Side-chain changes in a minibinder against the chaperone HtpG

The target is the molecular chaperone HtpG from Cytophagales, possibly a single domain of it: MKEIFNKAINNKTYTVEVEGLSPEELPVTITMEEFMRRMKEMAATGGGGMGFYGSLPDAYKVAINGNHPAVDKVLKAATEEEKIKIAKQSFDLALLSQGLLTGKDLTAFVKRSVELL

The starting design is a 68-residue minibinder: NNPPGSPASLVEAARDERELRRLKRRFIEVGIEALSHPTPRTRRQFAEVRRELLEVLARREAREAAAQ

Co-folded model of the target and the binder:
Amino acid sequence: MKEIFNKAINNKTYTVEVEGLSPEELPVTITMEEFMRRMKEMAATGGGGMGFYGSLPDAYKVAINGNHPAVDKVLKAATEEEKIKIAKQSFDLALLSQGLLTGKDLTAFVKRSVELL
Amino acid sequence: NNPPGSPASLVEAARDERELRRLKRRFIEVGIEALSHPTPRTRRQFAEVRRELLEVLARREAREAAAQ
């Protein structure tokens, strides 16, 4: 499961974990790592004296709900290519729901979402 | 075409912004449903919302380009 999502995301700033949440919860959720969030906030508001801290990449935790029907479709897909496609689409919807897709990135995602059809 | 900054252009922009928020929310809902239960019906619902969302995004981009 994690391997498929890691391939779909193809971005090491996201750490993937599989959790057994209620089927009523979202299929994928994204939260910023607390340490990185605090460092980025300090760099943005604290005067930015440490270029190292200001250049730190965003670090996110991606929680995959193993009990969600959409995630079950990833498991049941016939090919690795189809598994990766479904996983990427669910991750992109999570980005949108967390407010992480704006401007040109939003348009690009909406255009590539034709793959669900 | 309404001139940028005119009262009519501001009304259009406000309407599009409201529709963008509504369509984003619905796009997520319908998208999750289509992933969970990929049927001709859920795919048609998704395609319709996607098309509407792209139309609103195109109008916003055109308005922004005209204001440059």

The site combines a largely hydrophobic helical surface, including target Leu93, Leu96, Leu106, Phe109 and Val110, with a nearby loop carrying Glu24 and Glu25. The binder meets it with two helices. All structures and binding changes described here are computational predictions, not observations. Each trial makes one mutation in the template, the best design so far, and is judged against it.

1. Binder Leu35, which rests against target Gln89 and Leu116 from the first helix, is changed to Ala. The design ranks worse, and no reliable bound arrangement emerges. A methyl group is probably too short to cover the surface that leucine reaches.

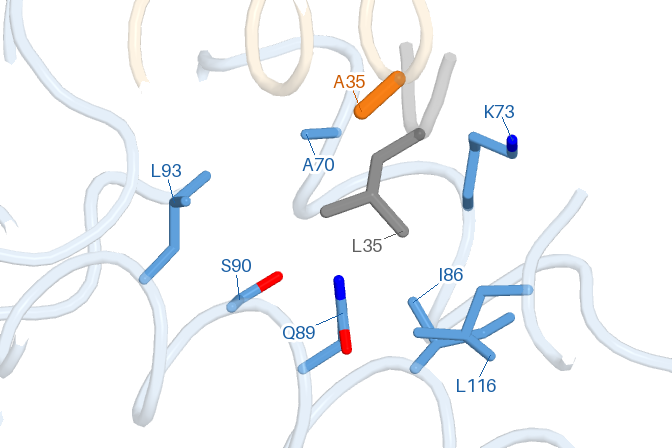
Leu35 to Ala near target Gln89 and Leu116, with the old side chain gray, the new one orange and target residues blue. These views use one predicted model apiece and draw its polar contacts as dashes; the description keeps to bonds found in a majority of the models.

2. Gly31, in the binder's first helix, only grazes target Leu93 and is replaced by Trp. The ranking is essentially unchanged, so the template stays. The indole lies against target Gln89 and Leu93, and binder Ile28 and Ile32 also reach Leu93. There appears to be room for a ring, although these added contacts bring no clear benefit.

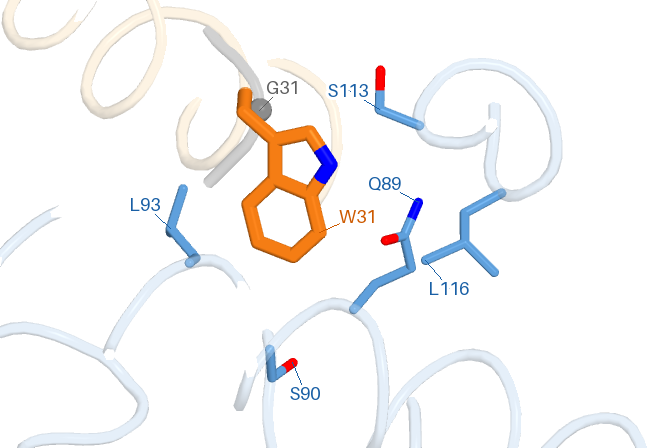
Gly31 to Trp, with target Gln89, Leu93 and Ser113.

3. Arg50, in the binder's second helix, hydrogen-bonds to target Ser113 and the backbone of Val110 and Lys111, while lying along Lys111 and Val114. Changing it to Glu is predicted to impair binding severely, and the binder has no dependable placement. Glutamate is shorter and cannot donate hydrogen bonds to backbone carbonyls, which likely explains the loss.

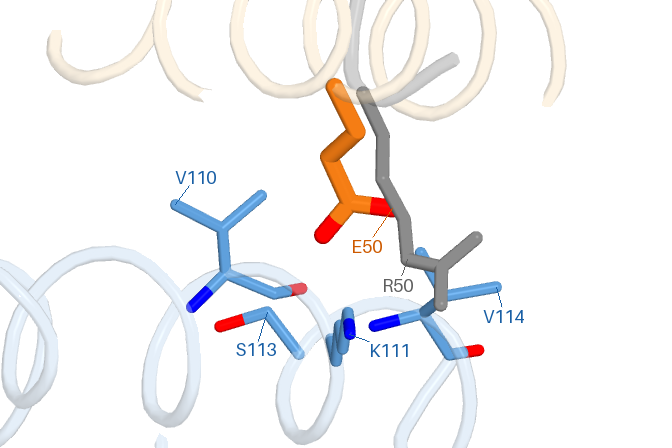
Arg50 to Glu, with target Val110, Lys111, Ser113 and Val114.

4. Binder Ala47, a second-helix residue with no persistent target contact, becomes Ser. Predicted binding stays about level. Serine also makes no lasting contact, so its hydroxyl seems to have little to contribute.

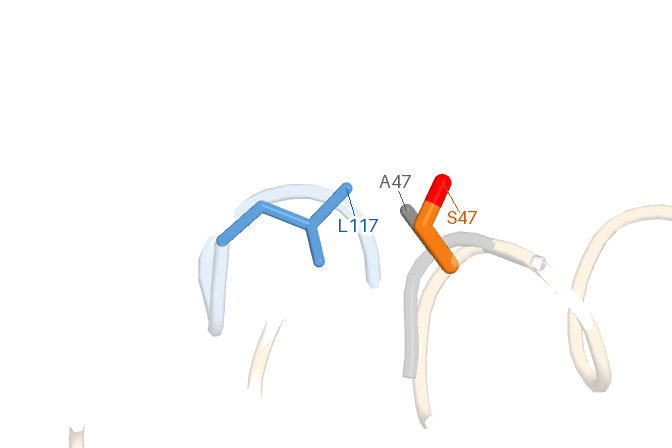
Ala47 to Ser, with target Leu117.

5. Further along the second helix, binder Leu57 sits against target Leu106 and is mutated to Tyr. The design ranks far worse and yields no trustworthy model of the complex. A long, rigid ring with a polar tip may not fit where the two leucines meet.

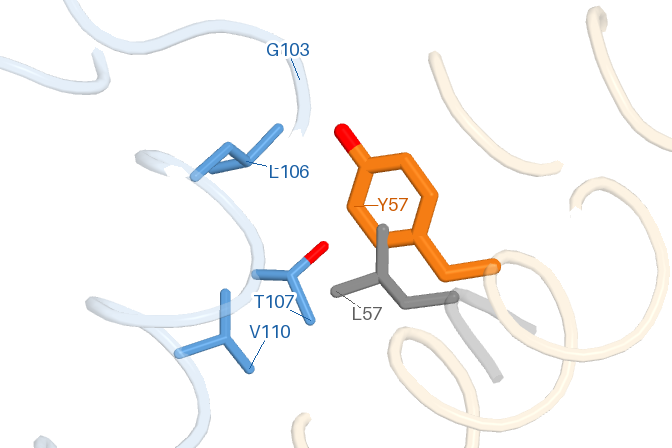
Leu57 to Tyr, with target Leu106, Thr107 and Val110.

6. Binder Ile28 contacts target Leu96 and Ser97 from the first helix and is shortened to Val. This mutation is predicted to improve binding and enters the template. Valine keeps the same partners, so the contacts do not explain the gain, though one less carbon may ease a tight fit.

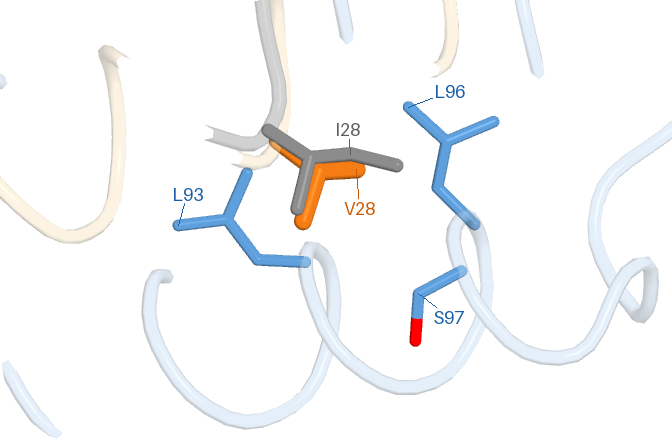
Ile28 to Val, with target Leu93, Leu96 and Ser97.

7. Binder Leu35, now touching target Ser90 and Leu116, is changed to Gln. Predicted binding diminishes. Glutamine contacts target Ala70 and Leu116 and hydrogen-bonds to Ser90, while binder Pro38 loses touch with target Lys73. Together with the alanine result, this suggests that the position needs hydrophobic bulk, which a new hydrogen bond does not replace.

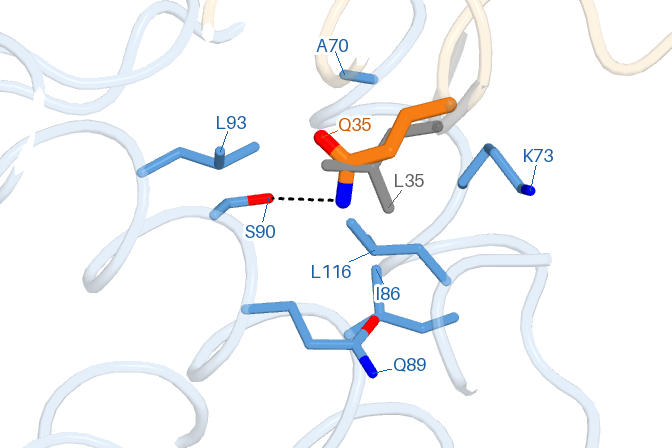
Leu35 to Gln, with target Ala70, Ser90 and Leu116.

8. Arg43, early in the binder's second helix, leans on target Leu117 and is exchanged for Lys. The two designs rank about equally. Lysine keeps that contact, although binder Pro38 again leaves target Lys73. Either residue's aliphatic stem can presumably serve against the leucine.

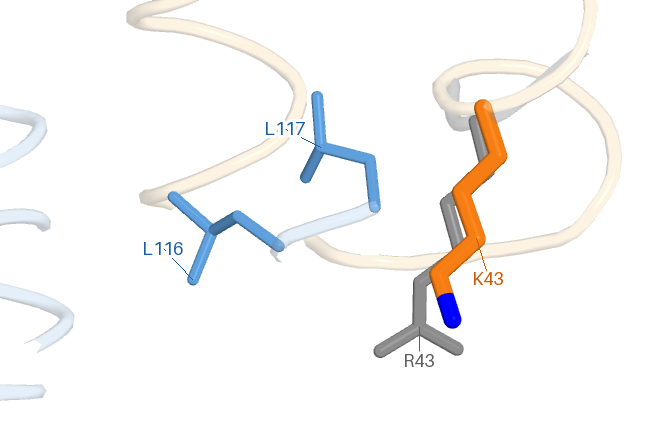
Arg43 to Lys, with target Leu116 and Leu117.

9. Binder Ile32, in the first helix, touches target Pro27 and is replaced by Arg. The change is predicted to boost binding and is carried forward. Arginine hydrogen-bonds to the backbone of target Glu24 and runs along Glu25 and Leu26, so a long, positive side chain plausibly suits this acidic loop. Other contacts shift too: binder Phe27 trades target Val110 for Ser113, and binder Ala34 reaches target Leu117. The gain may partly reflect this resettling.

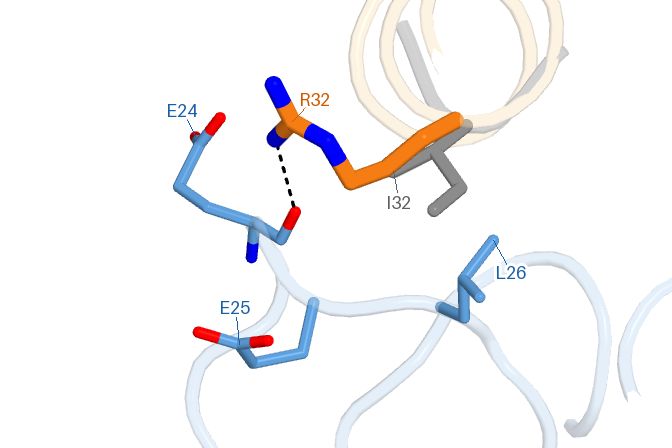
Ile32 to Arg beside target Glu24, Glu25 and Leu26, with the old binder laid onto the new pose.

10. Binder Arg50, still touching target Lys111 and bonded to the backbone there and at Val110, is mutated to Met. The result ranks far worse, with no convincing binding mode. Methionine is long, flexible and uncharged, so the negative charge in trial 3 is unlikely to be the whole problem. Both replacements lack arginine's hydrogen-bond donors.

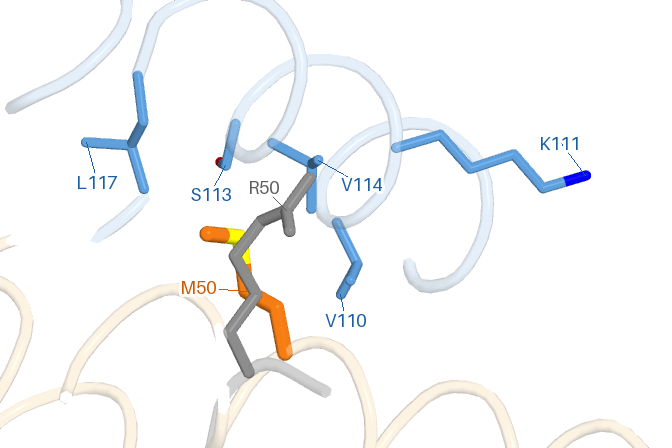
Arg50 to Met, with target Val110, Lys111, Ser113 and Val114.

11. Binder Arg32, which engages the target loop from Glu24 to Leu26, is cut back to Ala. This is predicted to impair binding. Alanine merely brushes target Leu26, Pro27 and Leu93, and the backbone hydrogen bond is gone. The gain in trial 9 therefore seems to come from what arginine adds, beyond the simple removal of isoleucine.

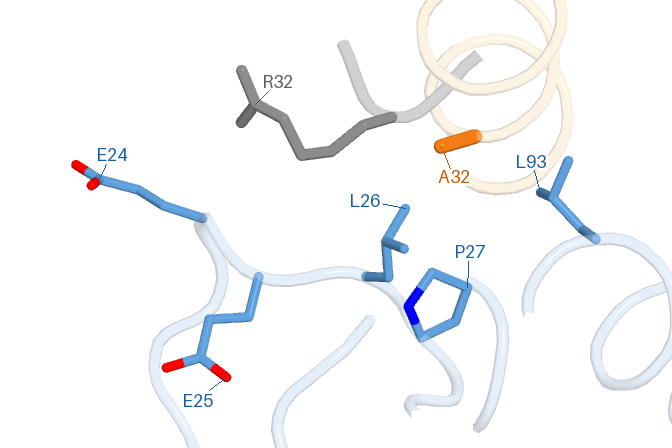
Arg32 to Ala, with target Glu24, Glu25, Leu26 and Pro27.

12. Binder Val28, seated on target Leu96 and Ser97, becomes Tyr. Predicted binding diminishes sharply, and the complex cannot be modelled with confidence. With valine ahead of isoleucine and tyrosine far behind, space at this position is probably limited.

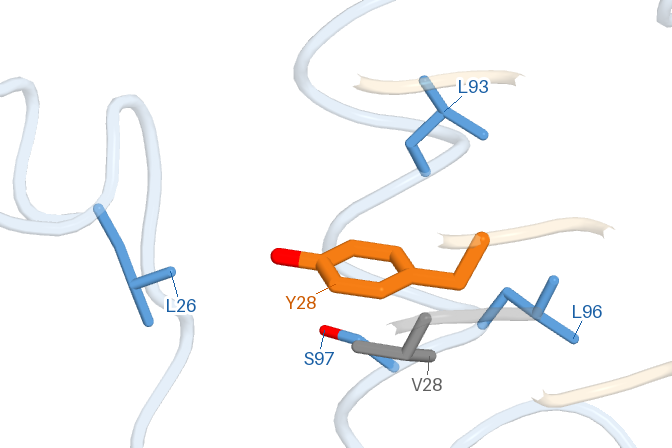
Val28 to Tyr, with target Leu93, Leu96 and Ser97.

13. Binder Gly31, which has no persistent target contact in the current template, is changed to Tyr. The design ranks better and becomes the template. The ring nestles among target Leu93, Phe109, Ser113 and Leu117, and the side chain hydrogen-bonds to the backbone of Ser113. Nearby, binder Phe27 gives up target Leu93 and Leu96 and regains Val110, while binder Val28 reaches Leu93. Tyrosine appears to fill a hollow and anchor its hydroxyl, a bond tryptophan did not make. Tryptophan was tried in an earlier template, however, so the comparison is imperfect.

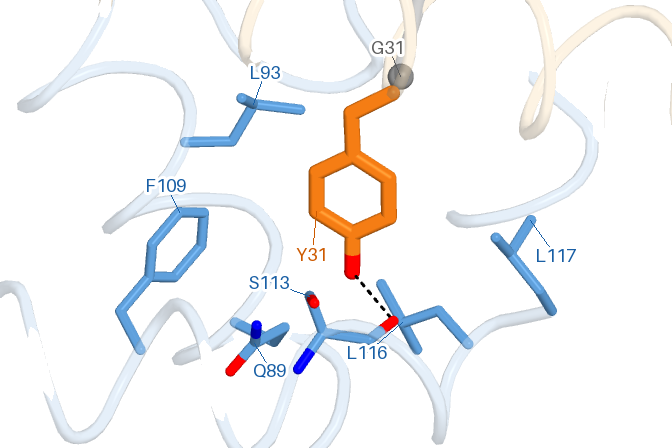
Gly31 to Tyr, with target Leu93, Phe109, Ser113 and Leu117.

14. Binder Arg50, hydrogen-bonded to target Ser113 and the backbone of Val110 and Lys111, is replaced by Ile. A large drop in binding is predicted. Isoleucine touches target Val110, Ser113 and Val114 but forms no hydrogen bonds, and contacts along the binder's first helix rearrange. As with glutamate and methionine, the missing guanidinium group is the likely cause, and nonpolar packing does not appear to compensate.

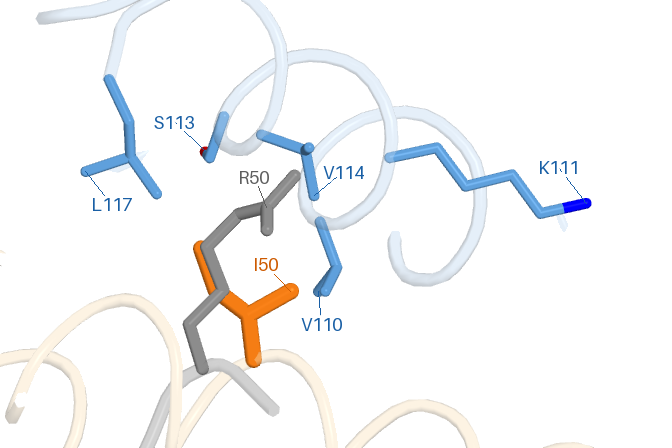
Arg50 to Ile, with target Val110, Lys111, Ser113 and Val114.

15. Glu55, in the binder's second helix, makes no regular contact with the target and is mutated to Pro. The ranking hardly moves, and the template is retained. Proline also stays clear of the target, while binder Leu57 picks up target Val110. Proline usually disrupts helices, so this neutral prediction is weak evidence that the fold would tolerate it.

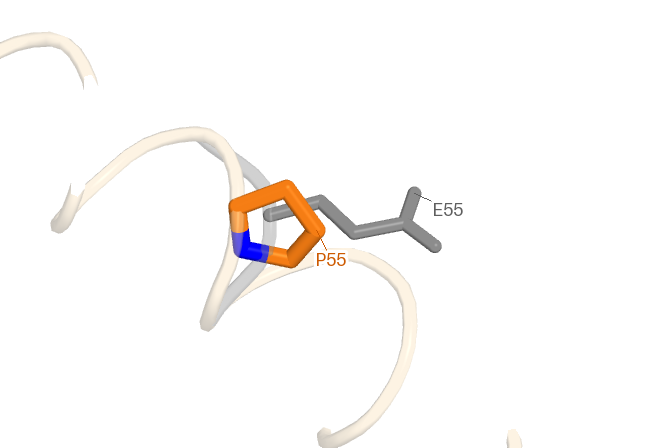
Glu55 to Pro, with no target residue near enough to be drawn.

16. His37, in the loop between the binder's helices, touches and hydrogen-bonds to target Glu24. Changing it to Arg leaves predicted binding about the same, and histidine is kept. Arginine forms a salt bridge with Glu24, which may simply exchange one polar interaction for another of similar value.

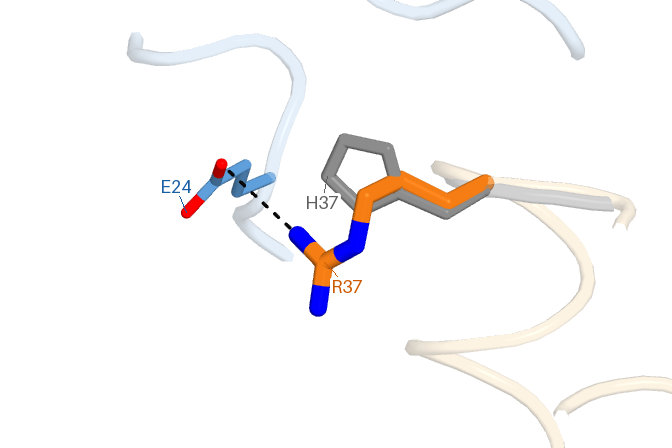
His37 to Arg, with target Glu24.

The best design is the template from trial 13, which carries Ile28 to Val, Ile32 to Arg and Gly31 to Tyr: NNPPGSPASLVEAARDERELRRLKRRFVEVYREALSHPTPRTRRQFAEVRRELLEVLARREAREAAAQ

It ranks far better than the starting design, and its interface is predicted with confidence.

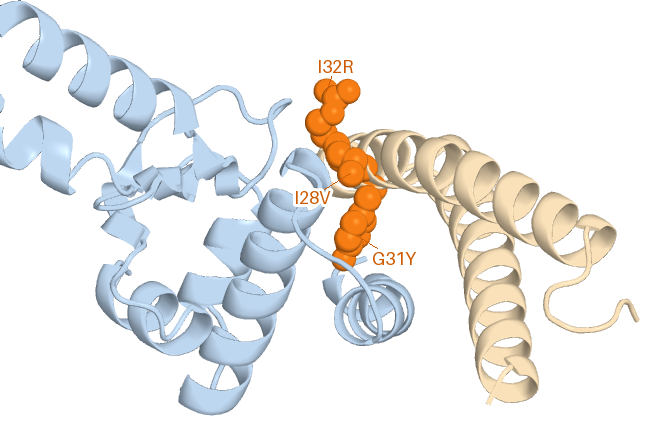
The final complex, with the target pale blue, the binder pale orange and the side chains that differ from the start as orange spheres.

Against this target, the predictions favor a closely fitted hydrophobic core with hydrogen bonds to the target backbone. On the binder's first helix, they favor a compact valine at 28 against target Leu96 and Ser97, and a tyrosine at 31 that packs by Phe109 and bonds to Ser113. Position 32 does best with arginine along the target's acidic loop, and position 35 with leucine against Leu116. On the second helix, they favor arginine at 50, bonded to target Val110, Lys111 and Ser113, and leucine at 57 against Leu106. Binder Phe27, Phe46, Leu53 and Leu54 complete the modelled core but were not varied.

The predictions argue most strongly against replacing Arg50 with acidic or nonpolar residues and against tyrosine at 28 or 57. They also disfavor alanine at 32 and small or polar side chains at 35. The changes tried at 37, 43, 47 and 55 make little predicted difference.